# Fitting a nanobody to ribosomal protein L7ae

The surface this nanobody covers is mostly helical, a patch of aromatic, small and charged side chains with a few loop residues alongside. It belongs to our target, the 50S ribosomal protein L7ae from a Clostridiales bacterium.

Target sequence: MSRNEKIAAYLGFSVKSRKIVYGYESVIATGKRLYLVLCDNELAENSFKKVMRYAEIKQIPVRKMASLSDYFGGKAIKCVGLAEENLASAVVKELNKQSEVGTDE

Starting nanobody: EVQLVESGGGLVQAGGSLRLSCAASGFTFSNYQRYWYRQAPGKEREWVAAILSDGRTFYADSVKGRFTISRDNSKNTVYLQMNSLKPEDTAVYYCNVFILLSRGRTEDYWGQGTQVTVSS

Every structure and binding effect here is a computed, presumably reasonable guess, and none has been measured. Numbering runs sequentially along each chain, without an antibody scheme. All substitutions are in the binder, and each step starts from the best design so far, called the parent sequence.

## Step 1: Ile99 to His

Problem: Ile99, in the binder's third antigen-binding loop (CDR3), has no lasting contact with the target. Can histidine here make a difference?

Solution: The substitution is predicted to improve binding, and His99 joins the parent sequence. Histidine makes no consistent contact either, so the interface does not explain the gain.

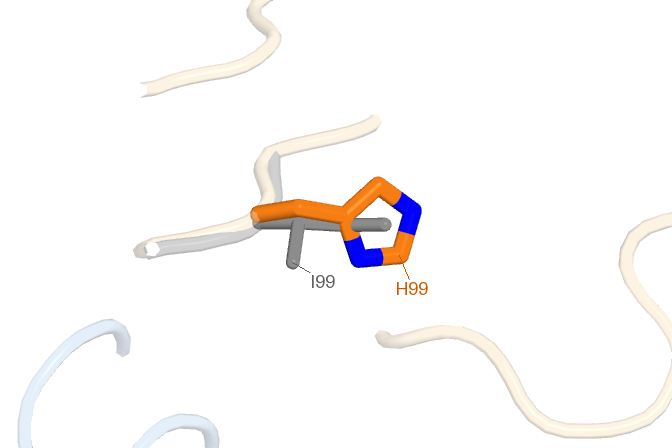
Ile99 to His, with the old side chain gray and the new one orange; target residues, blue in close-ups, are too distant to appear here. In every panel, a dashed line is a polar contact in that particular model; the text counts only contacts that most of the models share.

## Step 2: Ser53 to Asp

Problem: Ser53 in CDR2 rests against the target's Met1. What happens if it becomes aspartate?

Solution: Predicted binding is severely impaired, so serine stays. Asp53 still touches Met1. The contacts offer no explanation, though the added charge may be poorly accommodated.

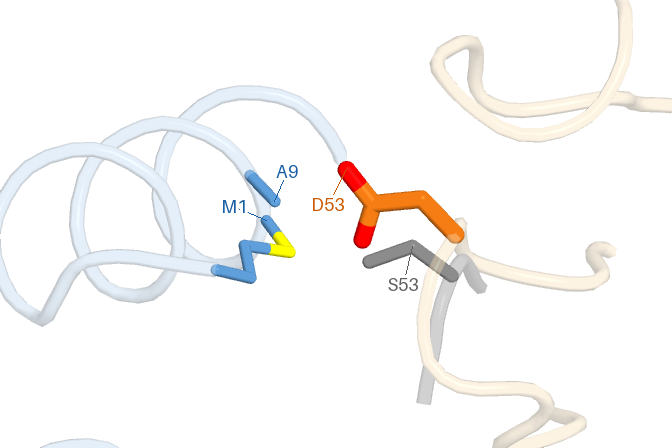
Ser53 to Asp, with target Met1 and Ala9.

## Step 3: Arg103 to Ser

Problem: Arg103 in CDR3 hydrogen-bonds through its backbone to target Asp70. How does the much smaller serine fare?

Solution: It is predicted to improve binding and is carried forward. Ser103 only grazes Asp70, but the binder's neighbouring Ser102 now meets target Tyr71. Perhaps the loop settles better without the long, charged side chain.

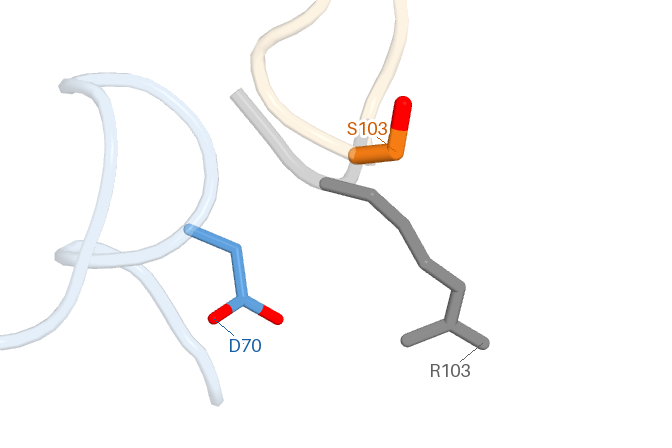
Arg103 to Ser, beside target Asp70.

## Step 4: Phe58 to Leu

Problem: Phe58 in CDR2 lies against target Phe13, Glu84, Asn86 and Leu87. What does another hydrophobic residue, leucine, do here?

Solution: Leucine is predicted to impair binding greatly and is dropped. The binder can no longer be placed reliably, which suggests that the broad, flat ring fills this site in a way leucine cannot.

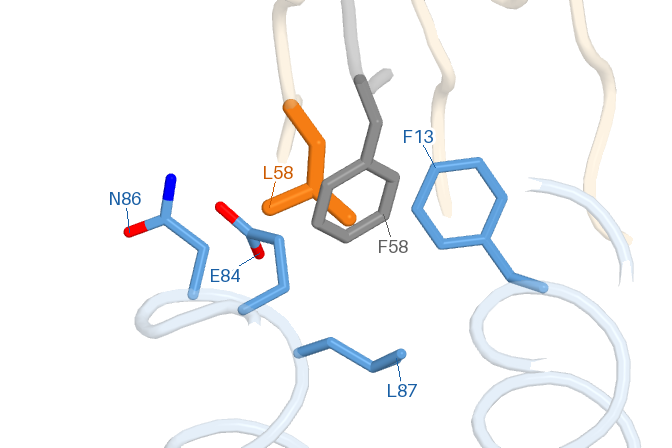
Phe58 to Leu, among target Phe13, Glu84, Asn86 and Leu87.

## Step 5: Leu101 to Tyr and Ser102 to Pro

Problem: In CDR3, Leu101 brushes target Tyr71 and Ser102 sits against it. What follows from tyrosine at 101 and proline at 102?

Solution: Predicted binding improves, and both substitutions enter the parent sequence. Tyr101 skims target Ala8 and Tyr71, while Pro102 contacts both, along with Asn4 and Glu5. Binder Leu100 also reaches target Ala8, while binder Ser53 leaves Met1. Proline may steady the loop, but the gain belongs to the pair.

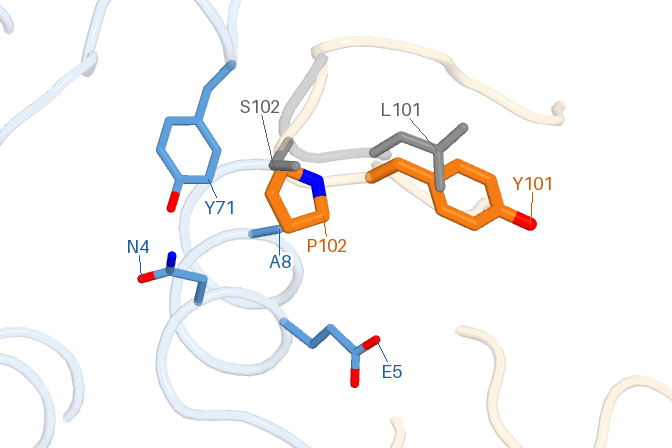
Leu101 to Tyr and Ser102 to Pro, with target Asn4, Glu5, Ala8 and Tyr71.

## Step 6: Gln33 to Tyr and Ser103 to Asn

Problem: Gln33 in CDR1 touches target Ala9, and Ser103 grazes target Asp70. What if they grow to tyrosine and asparagine, respectively?

Solution: Together they are predicted to impair binding, and neither is kept. Tyr33 reaches target Phe13 as well as Ala9, and Asn103 still hardly meets Asp70. However, binder Asp54 loses its hydrogen bond to target Tyr10, and binder Phe58 parts from target Leu87. These losses may outweigh the new contact.

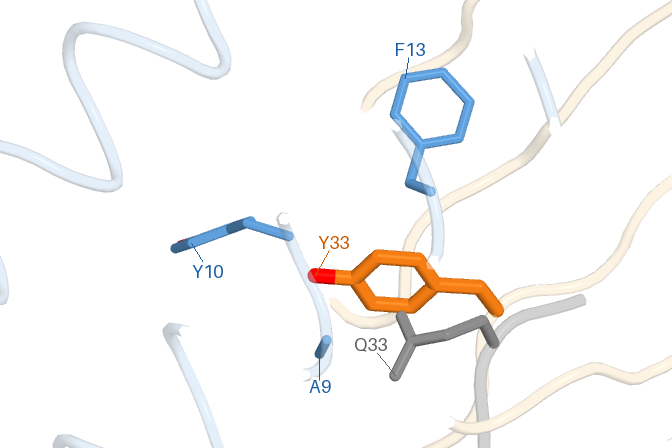
Gln33 to Tyr, with target Ala9, Tyr10 and Phe13.

## Step 7: Pro102 to Lys

Problem: Pro102 contacts target Asn4, Glu5, Ala8 and Tyr71. How does a flexible, charged lysine compare?

Solution: Predicted binding is essentially unchanged, and the parent sequence keeps proline. Lys102 retains only Tyr71; binder Leu100 loses target Ala8, while binder Ser53 regains target Met1. Proline's extra contacts therefore seem dispensable.

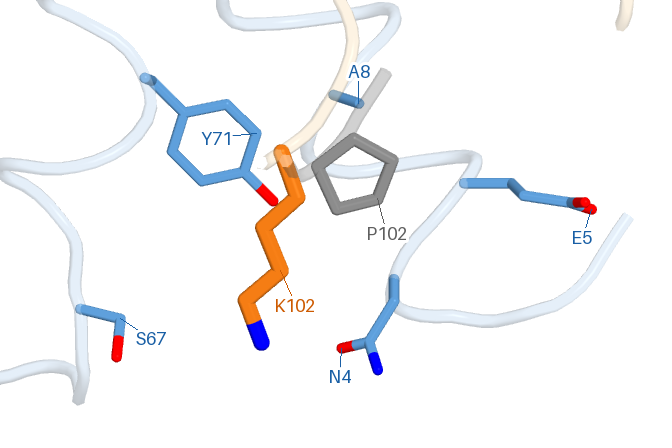
Pro102 to Lys, with target Asn4, Glu5, Ala8, Ser67 and Tyr71.

## Step 8: Gly104 to Lys

Problem: Gly104 in CDR3 shares a backbone-to-backbone hydrogen bond with target Asp70. What does lysine bring here?

Solution: It is predicted to impair binding sharply, so glycine remains. Lys104 lies against target Gly73, and the hydrogen bond is gone. Binder Ser53 regains target Met1, but CDR3 loses ground: Leu100 leaves target Ala8, and Pro102 leaves target Asn4 and Glu5. Glycine probably permits a loop shape that a long side chain disturbs.

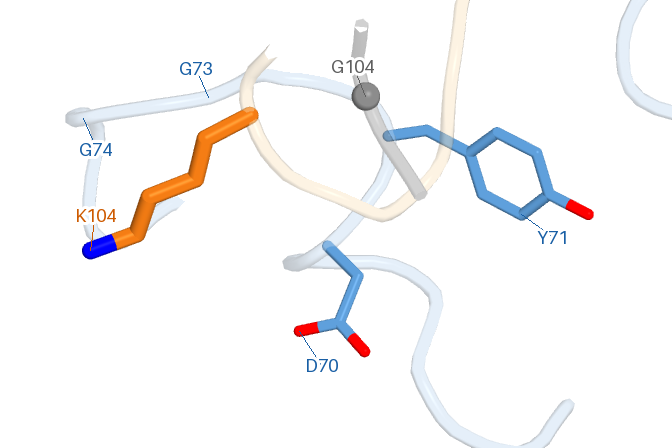
Gly104 to Lys, with target Asp70, Tyr71, Gly73 and Gly74.

## Step 9: Tyr101 to Phe and Ser103 to Ala

Problem: Tyr101 lightly touches target Ala8 and Tyr71, as Ser103 does target Asp70. What happens when phenylalanine and alanine remove both hydroxyl groups?

Solution: The pair is predicted to impair binding and is set aside. The same faint contacts persist, leaving the loss unexplained. Either hydroxyl, or both, might help the loop interact with water.

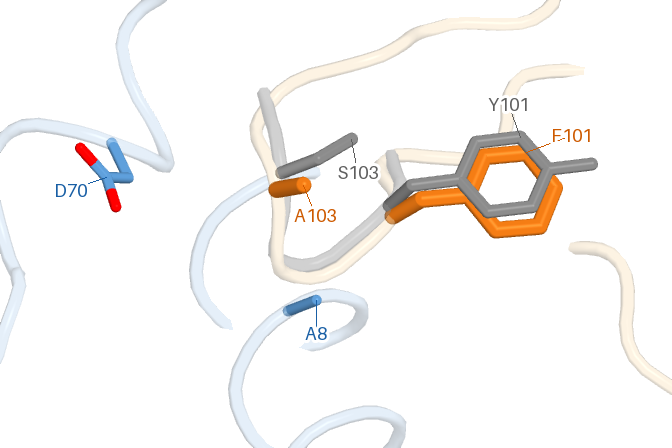
Tyr101 to Phe and Ser103 to Ala, with target Ala8 and Asp70.

## Step 10: Tyr35 to Glu

Problem: Tyr35 in CDR1 presses against target Phe13 and Lys16. How does a negatively charged glutamate do beside that lysine?

Solution: Modelled binding is heavily impaired, and tyrosine stays. No dependable arrangement of the complex emerges. Any attraction to Lys16 apparently cannot replace a ring lying against Phe13 and the lysine's hydrocarbon stem.

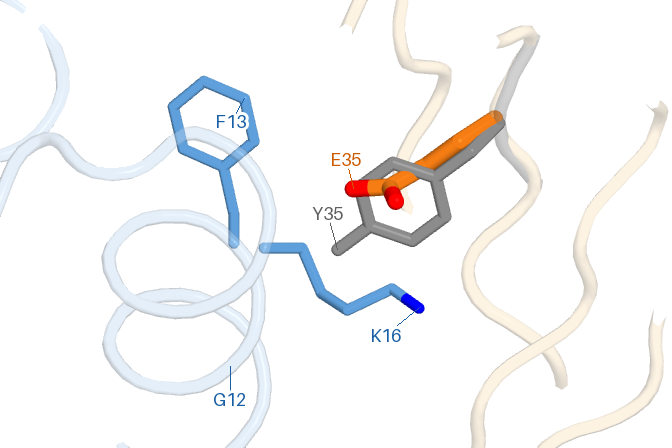
Tyr35 to Glu, overlaid on the parent's pose, with target Gly12, Phe13 and Lys16.

## Step 11: Phe58 to Arg and Gly104 to Arg

Problem: Phe58 touches target Phe13, Glu84, Asn86 and Leu87, while Gly104 bonds to the backbone of target Asp70. What do two arginines do?

Solution: They are predicted to impair binding strongly, and both are discarded. Arg58 keeps Phe13 and forms a salt bridge with Glu84, but loses Asn86 and Leu87. Arg104 preserves the backbone bond, yet CDR3 again withdraws from target Asn4, Glu5 and, at binder Leu100, Ala8. Binder Leu52 and Ser53 pick up target Leu87 and Met1, respectively. The missing ring, the altered loop or both could be responsible.

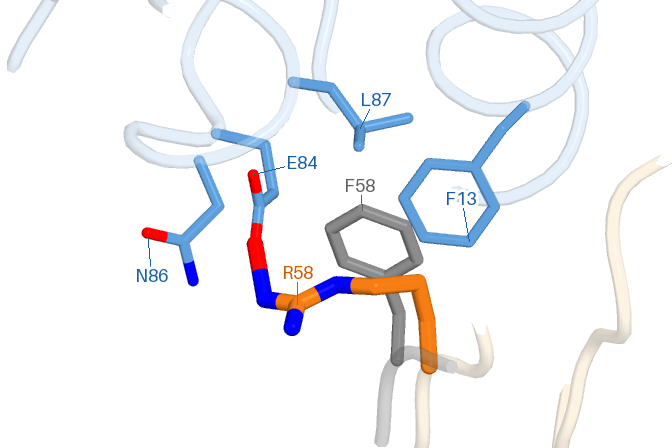
Phe58 to Arg, with target Phe13, Glu84, Asn86 and Leu87.

## Step 12: Phe98 to Leu

Problem: Phe98 in CDR3 covers target Gly12 and Lys16. How well does leucine suit this spot?

Solution: A large impairment of binding is predicted, so phenylalanine is retained. The variant's position on the target is uncertain. Gly12 has no side chain, and a flat ring plausibly covers that open stretch of helix better than a branched group.

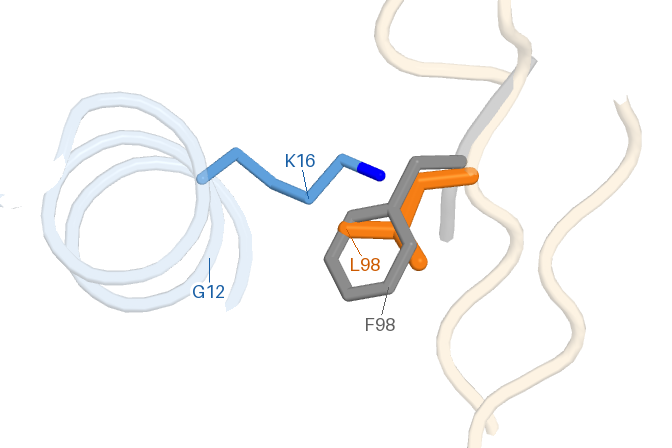
Phe98 to Leu, overlaid on the parent's pose, with target Gly12 and Lys16.

## Step 13: Asp54 to Glu

Problem: Asp54 in CDR2 hydrogen-bonds to target Tyr10. Does lengthening it by one carbon, to glutamate, matter?

Solution: Binding is predicted to stay about level, and aspartate remains. Glu54 keeps the bond and also leans on Tyr10. Either acid seems able to reach this partner.

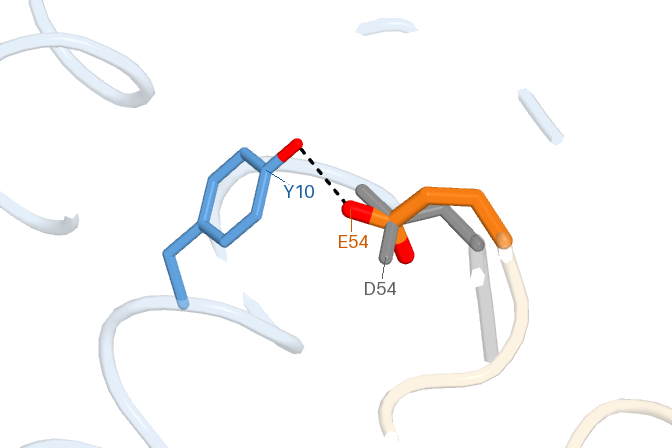
Asp54 to Glu, beside target Tyr10.

## Step 14: Leu100 to Val

Problem: Leu100 in CDR3 nestles among target Ala8, Leu11, Gly12 and Tyr71. What comes of the more compact valine?

Solution: Valine is predicted to impair binding severely and is not adopted. There is no trustworthy bound structure to inspect. Being shorter and branched nearer the backbone, valine may leave this hydrophobic patch unfilled.

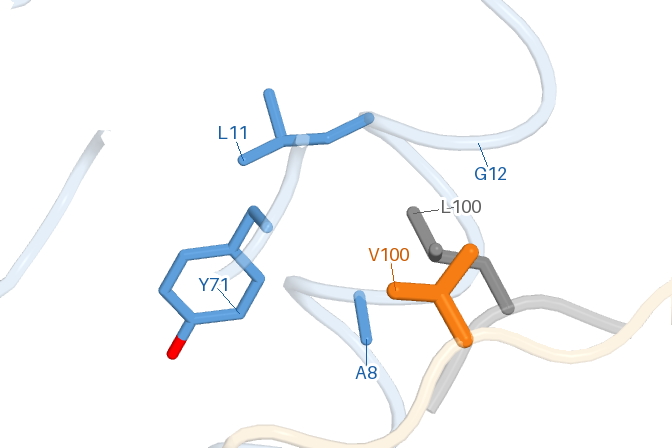
Leu100 to Val, among target Ala8, Leu11, Gly12 and Tyr71.

## Step 15: Tyr35 to Arg

Problem: Return to Tyr35, against target Phe13 and Lys16. How does arginine, with its long stem and flat tip, compare?

Solution: Predicted binding is greatly impaired, and the parent sequence stands. The binder finds no convincing placement. Losing the ring is a likely cause, perhaps compounded by positive charge near Lys16.

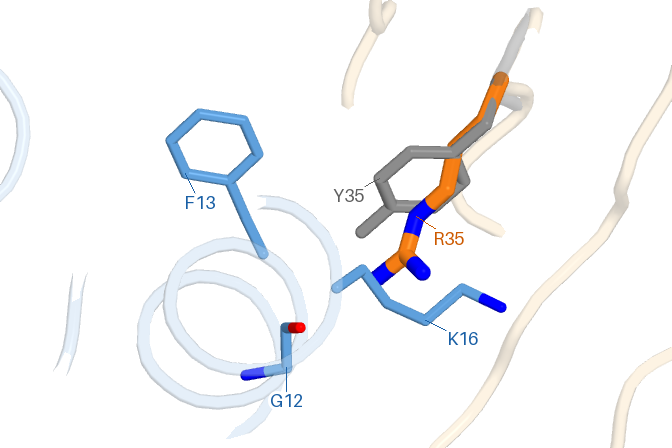
Tyr35 to Arg, overlaid on the parent's pose, with target Gly12, Phe13 and Lys16.

## Step 16: Tyr35 to Pro

Problem: Suppose an uncharged proline takes Tyr35's place beside target Phe13 and Lys16. What do you expect?

Solution: This too is predicted to impair binding greatly, and it is rejected. Pro35 has no persistent target contact, although binder Gln33 gains a hydrogen bond to the backbone of target Ala9. Besides removing the aromatic surface, proline may distort the binder's strand.

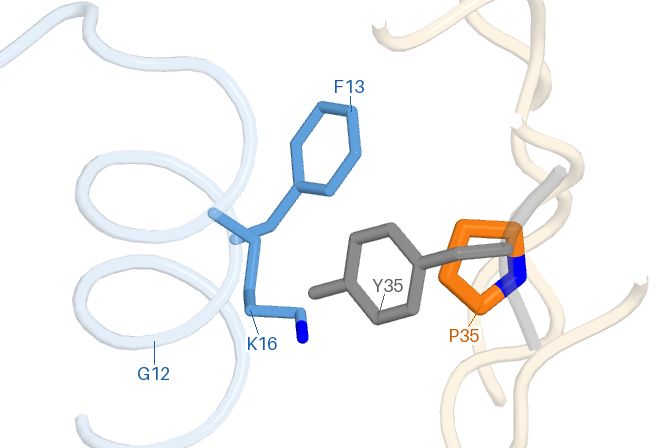
Tyr35 to Pro, with target Gly12, Phe13 and Lys16.

## Step 17: Ala50 to Tyr

Problem: Ala50 in CDR2 touches target Phe13. What happens when tyrosine brings another aromatic ring to this contact?

Solution: The substitution is predicted to impair binding drastically, so alanine stays. The complex cannot be modelled with confidence. Binder Tyr35, Trp47, Leu52 and Phe58 already surround target Phe13, probably leaving no room for another ring.

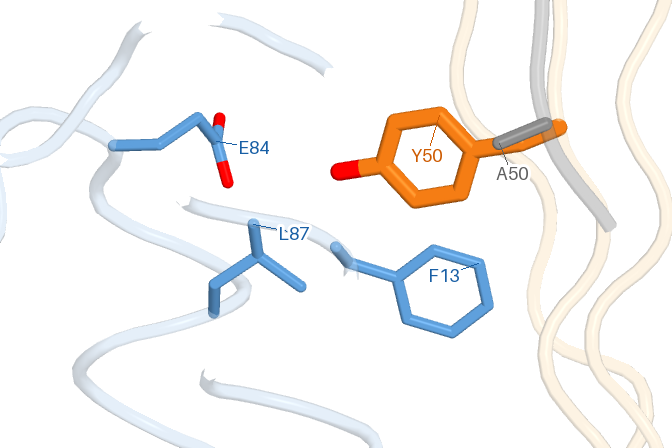
Ala50 to Tyr, with target Phe13, Glu84 and Leu87.

## Step 18: Tyr35 to Lys and Asn96 to Gln

Problem: Tyr35 contacts target Phe13 and Lys16, and Asn96 in CDR3 hydrogen-bonds to that same lysine. How do lysine at 35 and glutamine at 96 fare?

Solution: Computed binding is badly impaired, and neither substitution is kept. No reliable binding geometry appears. Losing tyrosine could suffice to explain this, so we cannot judge Gln96 separately.

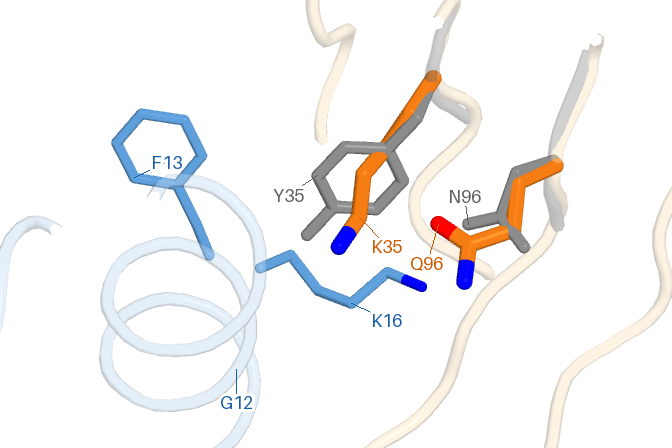
Tyr35 to Lys and Asn96 to Gln, overlaid on the parent's pose, with target Gly12, Phe13 and Lys16.

## Step 19: Tyr35 to Ser

Problem: Tyr35 carries both a ring and a hydroxyl beside target Phe13 and Lys16. What about serine, which offers a hydroxyl on a short side chain?

Solution: Serine is predicted to impair binding, though less than the other replacements here, and tyrosine stays. Ser35 makes no stable contact. Binder Gln33 shifts from target Ala9 to Phe13, touching it and hydrogen-bonding to its backbone, while binder Asn96 loses its bond to target Lys16. The small serine may let Gln33 partly make up for the ring.

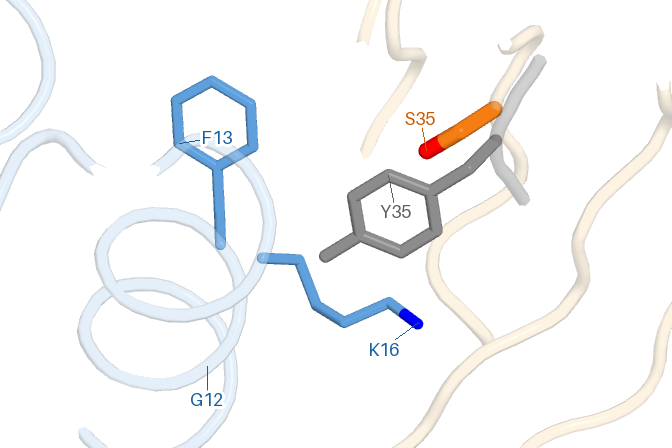
Tyr35 to Ser, with target Gly12, Phe13 and Lys16.

## The resulting design

The best design combines Ile99 to His, Leu101 to Tyr, Ser102 to Pro and Arg103 to Ser, all in CDR3. Together they are predicted to improve binding greatly over the start, and the interface is modelled with confidence.

Final sequence: EVQLVESGGGLVQAGGSLRLSCAASGFTFSNYQRYWYRQAPGKEREWVAAILSDGRTFYADSVKGRFTISRDNSKNTVYLQMNSLKPEDTAVYYCNVFHLYPSGRTEDYWGQGTQVTVSS

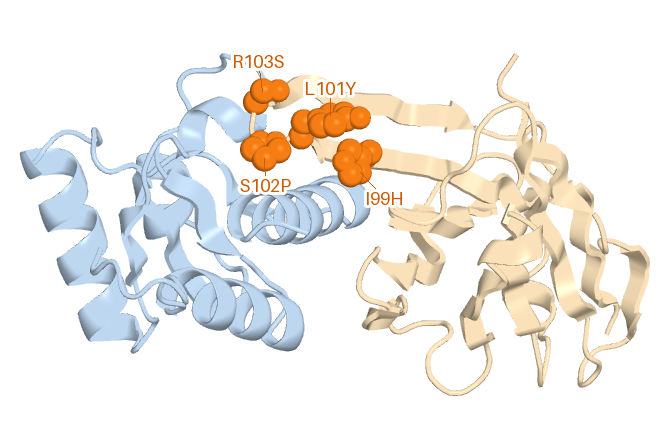
The whole final complex, with the target pale blue, the binder pale orange and the side chains that differ from the start as orange spheres.

## What this target wants from a binder

The predictions favor aromatic side chains around the target helix bearing Gly12, Phe13 and Lys16. Binder Tyr35, Phe58 and Phe98 supply them, with a small Ala50 alongside and Leu100 reaching toward target Leu11 and Tyr71. Binder Tyr37, Trp47 and Leu52 add packing, though they are never varied.

Polar contacts surround this modelled core. Binder Asn96 and Asp108 engage target Lys16, binder Glu44 pairs with target Arg18, and either acid at binder position 54 bonds to target Tyr10. In CDR3, the predictions favor His99, Ser103 and Gly104, plus Tyr101 with proline or lysine at 102.

They argue against replacing the binder's core rings, shortening Leu100, or introducing bulk at 50, aspartate at 53 or a long basic side chain at 104. A new contact alone is a poor guide, since predicted binding can fall even as one appears.